The target was a head-tail connector protein from Erwiniaceae, a type of protein that helps join a bacteriophage's head to its tail.

Target sequence: MILKIAAIKQQLRLEEDDTNEDSLLEAIGMAAESRTATLLNRPIYASESERPDGDDVGMVATADLRLAMLMLVSHFYEHRSSVSDFEQTATPMAYEWIVRPYRFIPL

Its binding site was a largely helical, nonpolar surface bordered by charged residues and a C-terminal loop. The binder was an 80-residue minibinder with four helices.

Starting binder: SEERRIVYDLYDEFIDALIRFKKGEIDEDEFMEAMEEIEEEYEEYGVEELAREMEDELMRLLMKRLEENGLLDAFRYANQ

The predicted pose of the binder on its target:
């Protein structure tokens, strides 16, 4: 995962040693990462070492992209009443504004 | 219109905050606070739906401002 569970807990203002929701938080983190990669039409990697050689389309997550994904995590956490909520949840405007300049547009 | 001007003014504040964050001039907390304030103003002026209608022109402005500051995504398409 690109978003570490400690960063997710910090975003949500949860105690690091409070593990009651770890499975939910990992699922929310993966959902935010997956939705962002889909929006960008490109793979997103946590570090350059994780990017495969020759994957020029993929990108390493930048600081602003990480913050945008954490915004989405907060949004999903607030709307977590059912599994389908993530697919139907509108993205925050600031998230979309930050993410869109990174979209890969095929020539 | 006055509402379109408000949308542009608030979006320009967003662009400025984003550029400053990408340059390291403000930190994560300062950036997130600015985003909250900007979104609040969009809501207070009632221009959220208008901003959505203007999305393409706002994005072109953002992309132009990022390019002018050397901050547009450095990846060029596969034929670079």
């Amino acid at each position: 995962m690109i978003l570490k569970i400690a960063a997710i807990k910090q975003q949500l203002r949860l105690e690091e040693d409070d593990t009651n929701e770890d499975s939910l938080l990992e699922a929310i983190g993966m959902a935010a990462e997956s939705r962002t990669a889909t929006l960008l039409n490109r793979p997103i990697y946590a570090s350059e070492s994780e990017r495969p050689d020759g994957d020029d389309v993929g990108m390493v997550a930048t600081a602003d992209l990480r913050l945008a994904m954490l915004m989405l995590v907060s949004h999903f956490y607030e709307h977590r009443s059912s599994v389908s909520d993530f697919e139907q949840t509108a993205t925050p405007m600031a998230y979309e504004w930050i993410v869109r300049p990174y979209r890969f547009i095929p020539l | 219109s006055e509402e379109r001007r408000i949308v542009y003014d608030l979006y320009d504040e967003f662009i400025d905050a984003l550029i400053r964050f990408k340059k390291g001039e403000i930190d994560e907390d300062e950036f997130m606070e600015a985003m909250e304030e900007i979104e609040e103003e969009y809501e207070e002026y009632g221009v959220e739906e208008l901003a959505r209608e203007m999305e393409d022109e706002l994005m072109r402005l953002l992309m132009k401002r990022l390019e002018e500051n050397g901050l547009l995504d450095a990846f060029r398409y596969a034929n670079q």

At the outset, binder helices 1 and 2 covered the target's L67, M71, W97 and I98, helix 3 lay against its R100 and P101, and helix 4 and the tail reached its Y102 and F104. All structures and outcomes described here were predicted by computation, not measured. Each round made swaps in the incumbent, the best design up to that point.

## Round 1

F31→L + Y77→L ranked far lower than the starting design. Binder F31 had spanned target L67 and I98, but the smaller leucine reached only L67. In the tail, L77 gave up the tyrosine's contacts with target F104 and L107. Binder M35 and N79 found new contacts, which apparently could not make up for losing the aromatic rings.

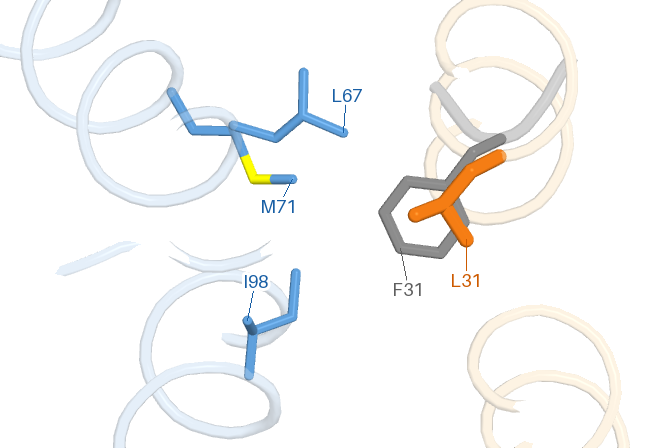
F31→L is shown near target L67, M71 and I98, with the old side chain gray, the new one orange and target residues blue. Dashes in these pictures mark polar contacts in a single prediction; some don't hold up in repeat predictions, and the text doesn't count them.

## Round 2

L18→Y + Y77→F brought a large predicted loss. Binder L18 had grazed target D64 and I98, while Y77 had rested on target F104 and L107. The variant could not be placed reliably on the target, so its contacts offered no explanation. Tyrosine may have been too bulky for position 18.

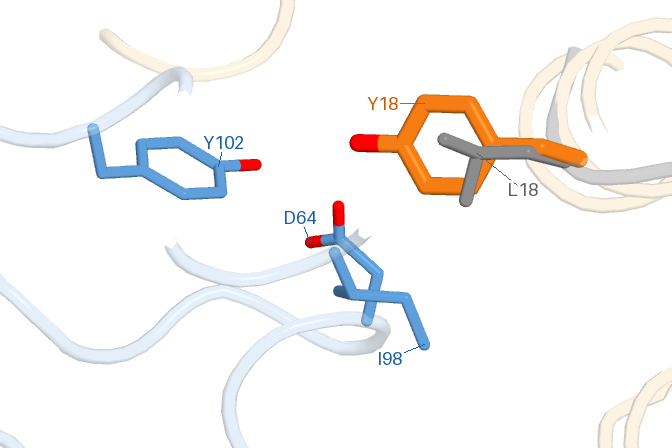
L18→Y is shown near target D64, I98 and Y102, with the variant laid onto the earlier design's pose.

## Round 3

With F14→M + D73→W, the design ranked lower. Binder F14 had touched target W97 and I98, whereas the flexible methionine kept only W97. Binder D73 had formed a salt bridge with target R42 and leaned on Y102, but tryptophan found no lasting partner. The whole pose shifted, and binder E39 lost its hydrogen bond to the backbone of target A94.

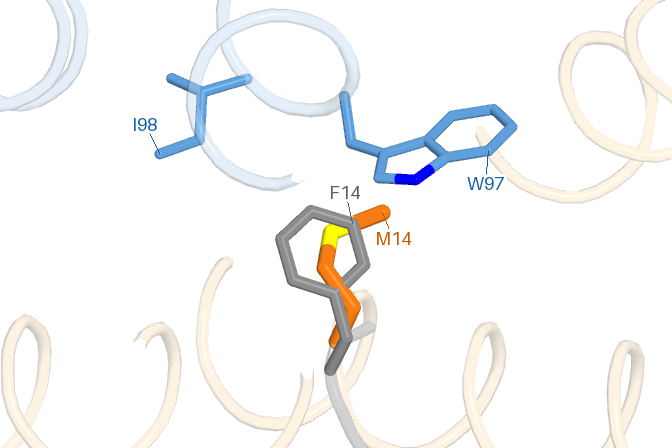
F14→M is shown beside target W97 and I98.

## Round 4

E28→M + F75→Y gave a predicted loss. Binder position 28 touched target L67 both before and after. The ring at binder position 75 left target D56, V57 and F104 for P101 and Y102, while binder L66 lost contact with that proline. The exchange may have been unfavorable, although removing an exposed glutamate could also have mattered.

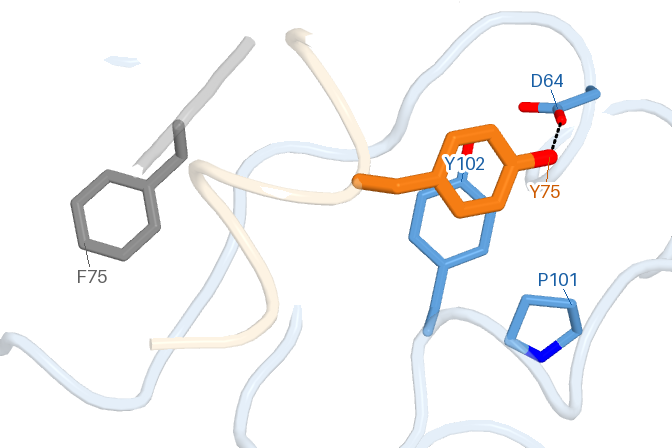
F75→Y is shown near target D64, P101 and Y102, with the old binder laid onto the new pose.

## Round 5

Y11→L + L62→I ranked higher and replaced the starting design as the incumbent. Binder L11 stayed against target W97, as the tyrosine had. Binder position 62 moved from target P101 to W97, and binder L58 joined it there. Aliphatic side chains can fit closely around tryptophan's broad ring, which plausibly helped. Binder R52 also gained a hydrogen bond to the backbone of target T91. Neither swap could be credited alone.

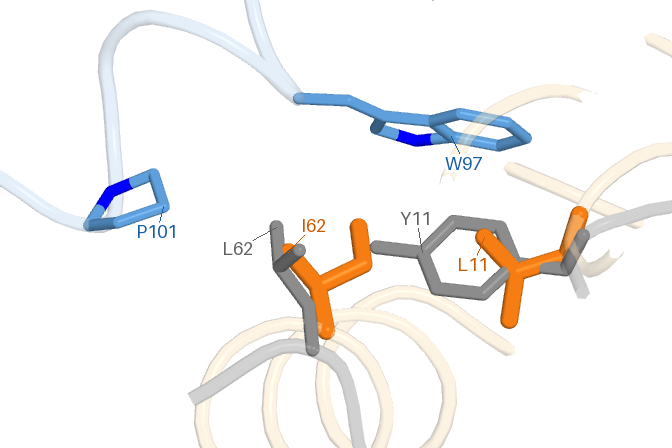
Y11→L and L62→I are shown with target W97 and P101.

## Round 6

E39→I + A51→E left the ranking about level, and neither swap was kept. Binder E39 had lain along target P92, M93 and A94, hydrogen bonding to the backbone of the latter two. Isoleucine's side chain cannot make such bonds and simply touched A94. Binder A51 had only brushed target M93, whereas E51 met target W97 and hydrogen bonded to it. That may have offset the losses, which included binder R52's polar links to target T91 and E96.

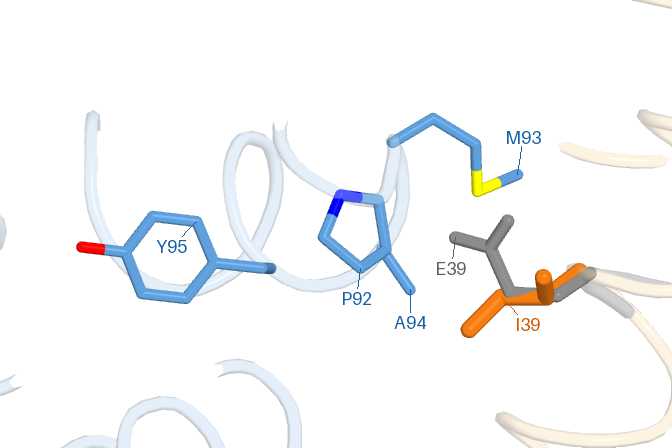
E39→I is shown beside target P92, M93, A94 and Y95.

## Round 7

A predicted loss followed F75→V + R76→I. Binder F75 was by now only skimming the target, so valine had little contact to lose. Binder R76, however, had hydrogen bonded to the backbone of target P101, R103 and I105, and isoleucine retained just a contact with Y102. Binder D73 also lost its salt bridge to target R42. Disruption of this polar network was a likely cause.

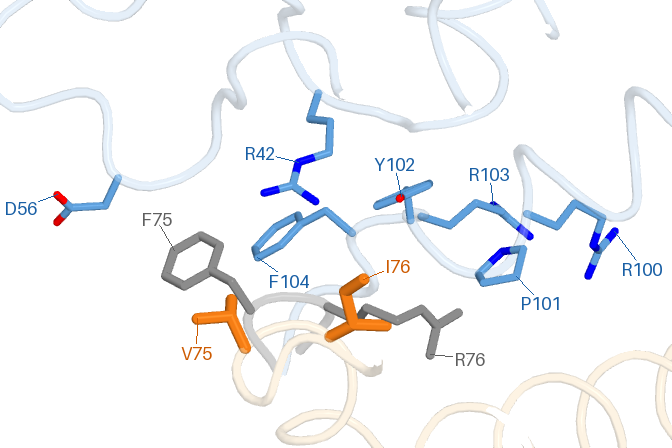
F75→V and R76→I are shown among target R42, D56 and R100 through F104.

## Round 8

L72→F + D73→Y made no appreciable difference, and the incumbent stayed. Binder L72 had scarcely reached target P101, and phenylalanine made no stable contact. Binder Y73 gave up the salt bridge to target R42 but lay against P101 and Y102. Ring packing perhaps compensated for the charge pair, or that pair contributed little.

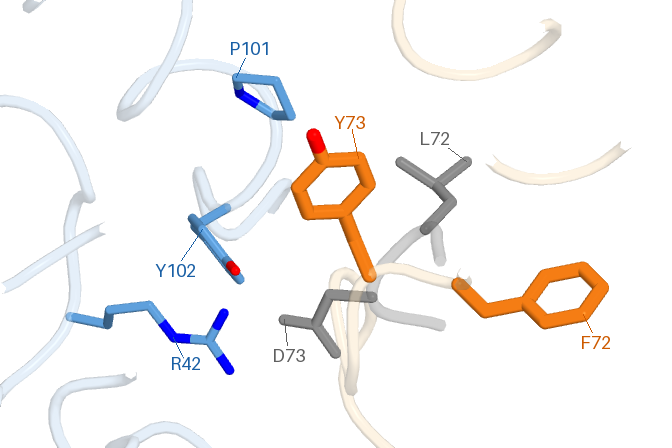
L72→F and D73→Y are shown near target R42, P101 and Y102.

## Round 9

F31→D + R76→F ranked far below the incumbent. Binder D31 kept target L67 but lost I98, as leucine had in round 1, and it placed a charge against a nonpolar surface, where shedding water is costly. Binder F76 only grazed target P101 and R103, without the arginine's hydrogen bonds. Either swap could have driven the drop.

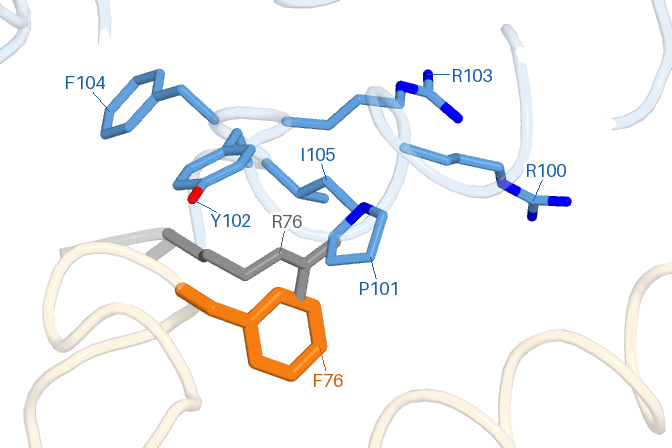
R76→F is shown along the target stretch from R100 to I105.

## Round 10

Y42→G + F75→Y produced a predicted gain, and both swaps were carried forward. Glycine gave up most of binder Y42's contact with target M93. Binder Y75, replacing a loosely engaged phenylalanine, settled on target P101 and Y102 and hydrogen bonded to D64. Elsewhere, binder L10 reached target W97 and binder E55 paired with target R103, while binder L66 and D73 lost contacts.

The same tyrosine had been part of a predicted loss in round 4, where it lacked the bond to D64. Its hydroxyl may have made the difference here, but the background and the accompanying swap also differed.

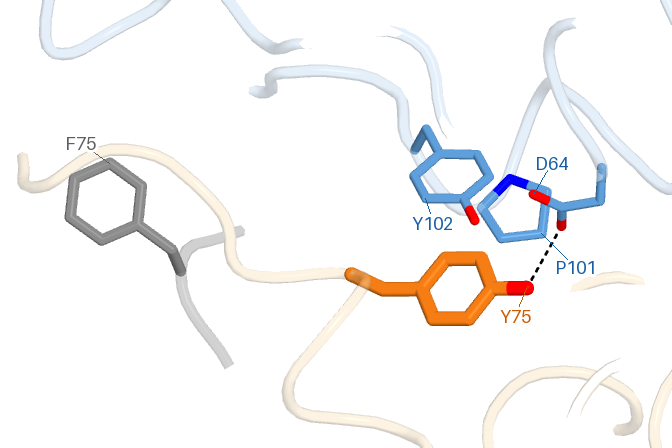
F75→Y is shown with target D64, P101 and Y102, the old binder being laid onto the new pose.

## Round 11

M35→L + L58→S ranked about even with the new incumbent and was not adopted. Binder position 35 kept target M71 and exchanged A94 for I98, one nonpolar partner for another. The small, polar S58 retained only a trace of the leucine's contact with target W97, and binder L10 lost that ring too. Those contacts seemed dispensable, unless L35 compensated.

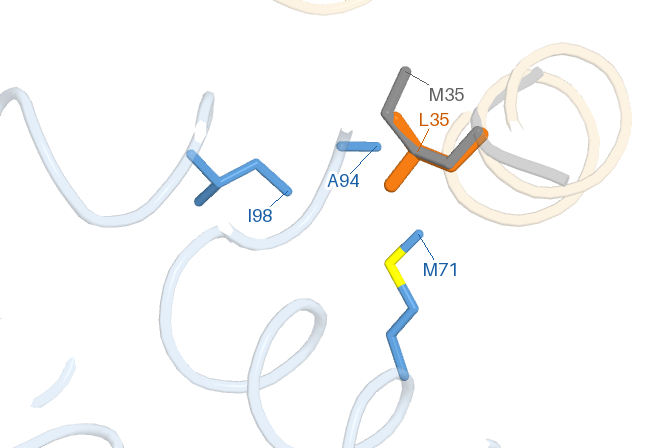
M35→L is shown among target M71, A94 and I98.

## Round 12

For L18→R + L58→F, the result was a large predicted loss. Binder L18 had hardly touched target D64, whereas arginine formed a salt bridge with it and hydrogen bonded to the backbone of target W97 and I98. Binder F58 stayed on W97, and binder M35 lost target A94. These contacts did not explain so large a drop. Burying a charge or crowding the interface may have cost more than the new bonds returned.

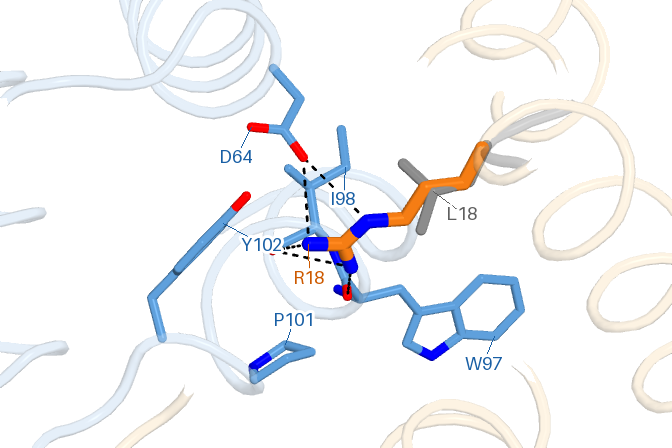
L18→R is shown with target D64, W97, I98, P101 and Y102.

## Round 13

The ranking hardly moved with R20→A + L58→S, so the incumbent stood. Binder position 20 had no regular target contact in either form, and S58 this time stayed against target W97. Serine had now been tolerated alongside different swaps, suggesting that position 58 did not need leucine.

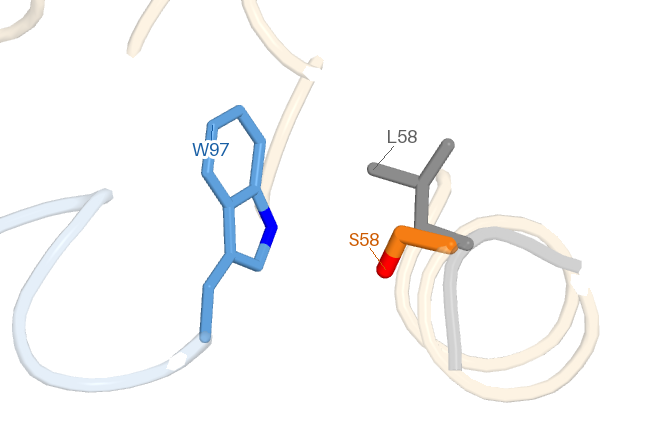
L58→S is shown next to target W97.

## Round 14

A74→G + R76→T was roughly neutral and was not retained. Binder position 74 brushed target Y102 either way, and T76 lightly touched target R42, Y102 and R103. In this incumbent, binder R76 no longer held the target as it had before round 10. That probably explained why it could now be replaced: a residue's value depends on its surroundings.

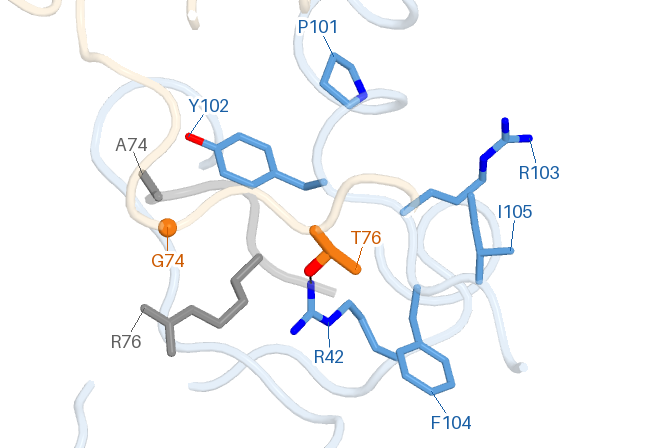
A74→G and R76→T are shown near target R42 and P101 through I105.

## Round 15

A74→G + N79→I yielded no clear predicted gain or loss, leaving the incumbent in place. Binder G74 again just reached target Y102. Binder N79 had lacked a regular partner, and isoleucine rested against target I105. The pairing was chemically suitable, but a contact so near the chain's end may have been too mobile to matter.

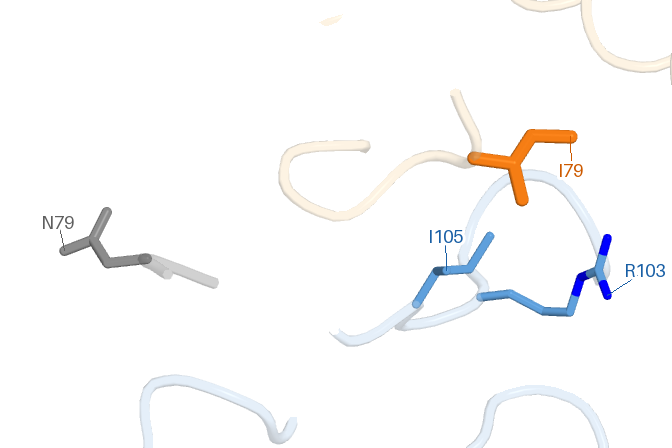
N79→I is shown near target R103 and I105, with the old binder laid onto the new pose.

## Round 16

L18→I + E28→K ranked alongside the incumbent and was set aside. Binder I18 met target D64 more fully than leucine had, without adding bulk. Binder K28 lost the glutamate's salt bridge to target R66 but still lay on L67, and binder E55 lost its bridge to target R103. Tolerance of a charge reversal suggested that these particular pairs contributed little.

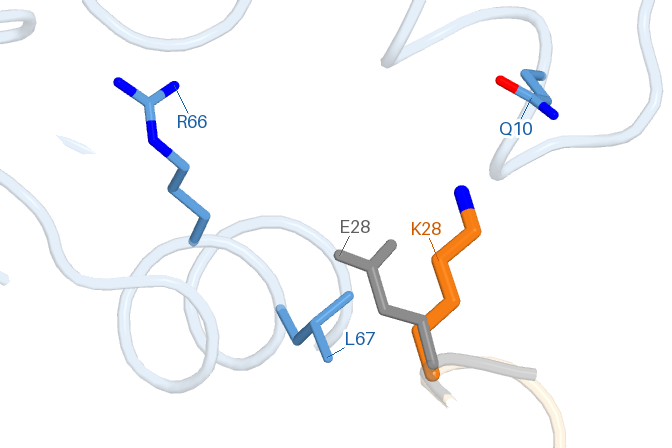
E28→K is shown beside target Q10, R66 and L67.

## Round 17

After M35→L + R76→T, the ranking was essentially unchanged and the incumbent remained. Binder L35 kept the methionine's contacts with target M71 and A94 and added I98, while binder position 76 engaged the target in neither form. Leucine and methionine appeared to serve this nonpolar patch equally well.

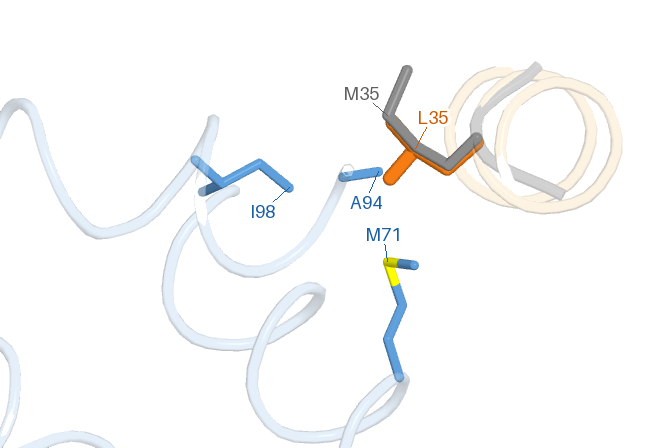
M35→L is shown against target M71, A94 and I98.

## The final design and what the target wanted

The best design came from round 10 and carried Y11→L + Y42→G + L62→I + F75→Y. It ranked far higher than the start, and its interface was predicted with confidence.

Final binder: SEERRIVYDLLDEFIDALIRFKKGEIDEDEFMEAMEEIEEEGEEYGVEELAREMEDELMRLIMKRLEENGLLDAYRYANQ

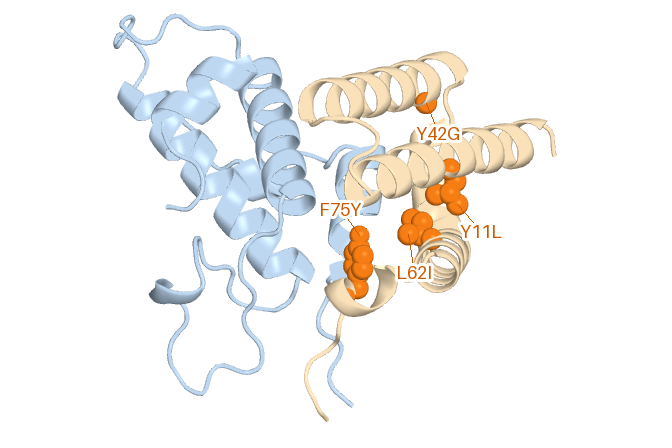
The final complex is shown with the target pale blue, the binder pale orange and the side chains that differ from the start as orange spheres.

The predictions favored a nonpolar core over target L67, M71, W97 and I98. Binder F14 and F31 supplied aromatic rings that reached I98, and every variant replacing either ranked lower, though always with a second swap. Binder F21, M32 and a methionine or leucine at 35 extended that surface, while aliphatic L11 and I62 flanked target W97. Binder M59, M63 and Y75 covered target P101, with the tyrosine also bonding to target D64.

Around this core, the favored design used polar side chains: binder K22 paired with target D64, binder E55 with target R100, and binder E39 and R52 bonded to the target backbone between T91 and A94. Binder positions 20, 74, 76 and 79 tolerated the swaps tried in the final background.

The predictions argued against a smaller or charged residue at binder position 31, against tyrosine or arginine in place of a leucine-sized residue at 18, and against removing hydrogen bonds to the target backbone without a substitute. Both variants that replaced binder Y77 also ranked far lower, although neither isolated it. Extra contacts alone did not ensure a predicted gain.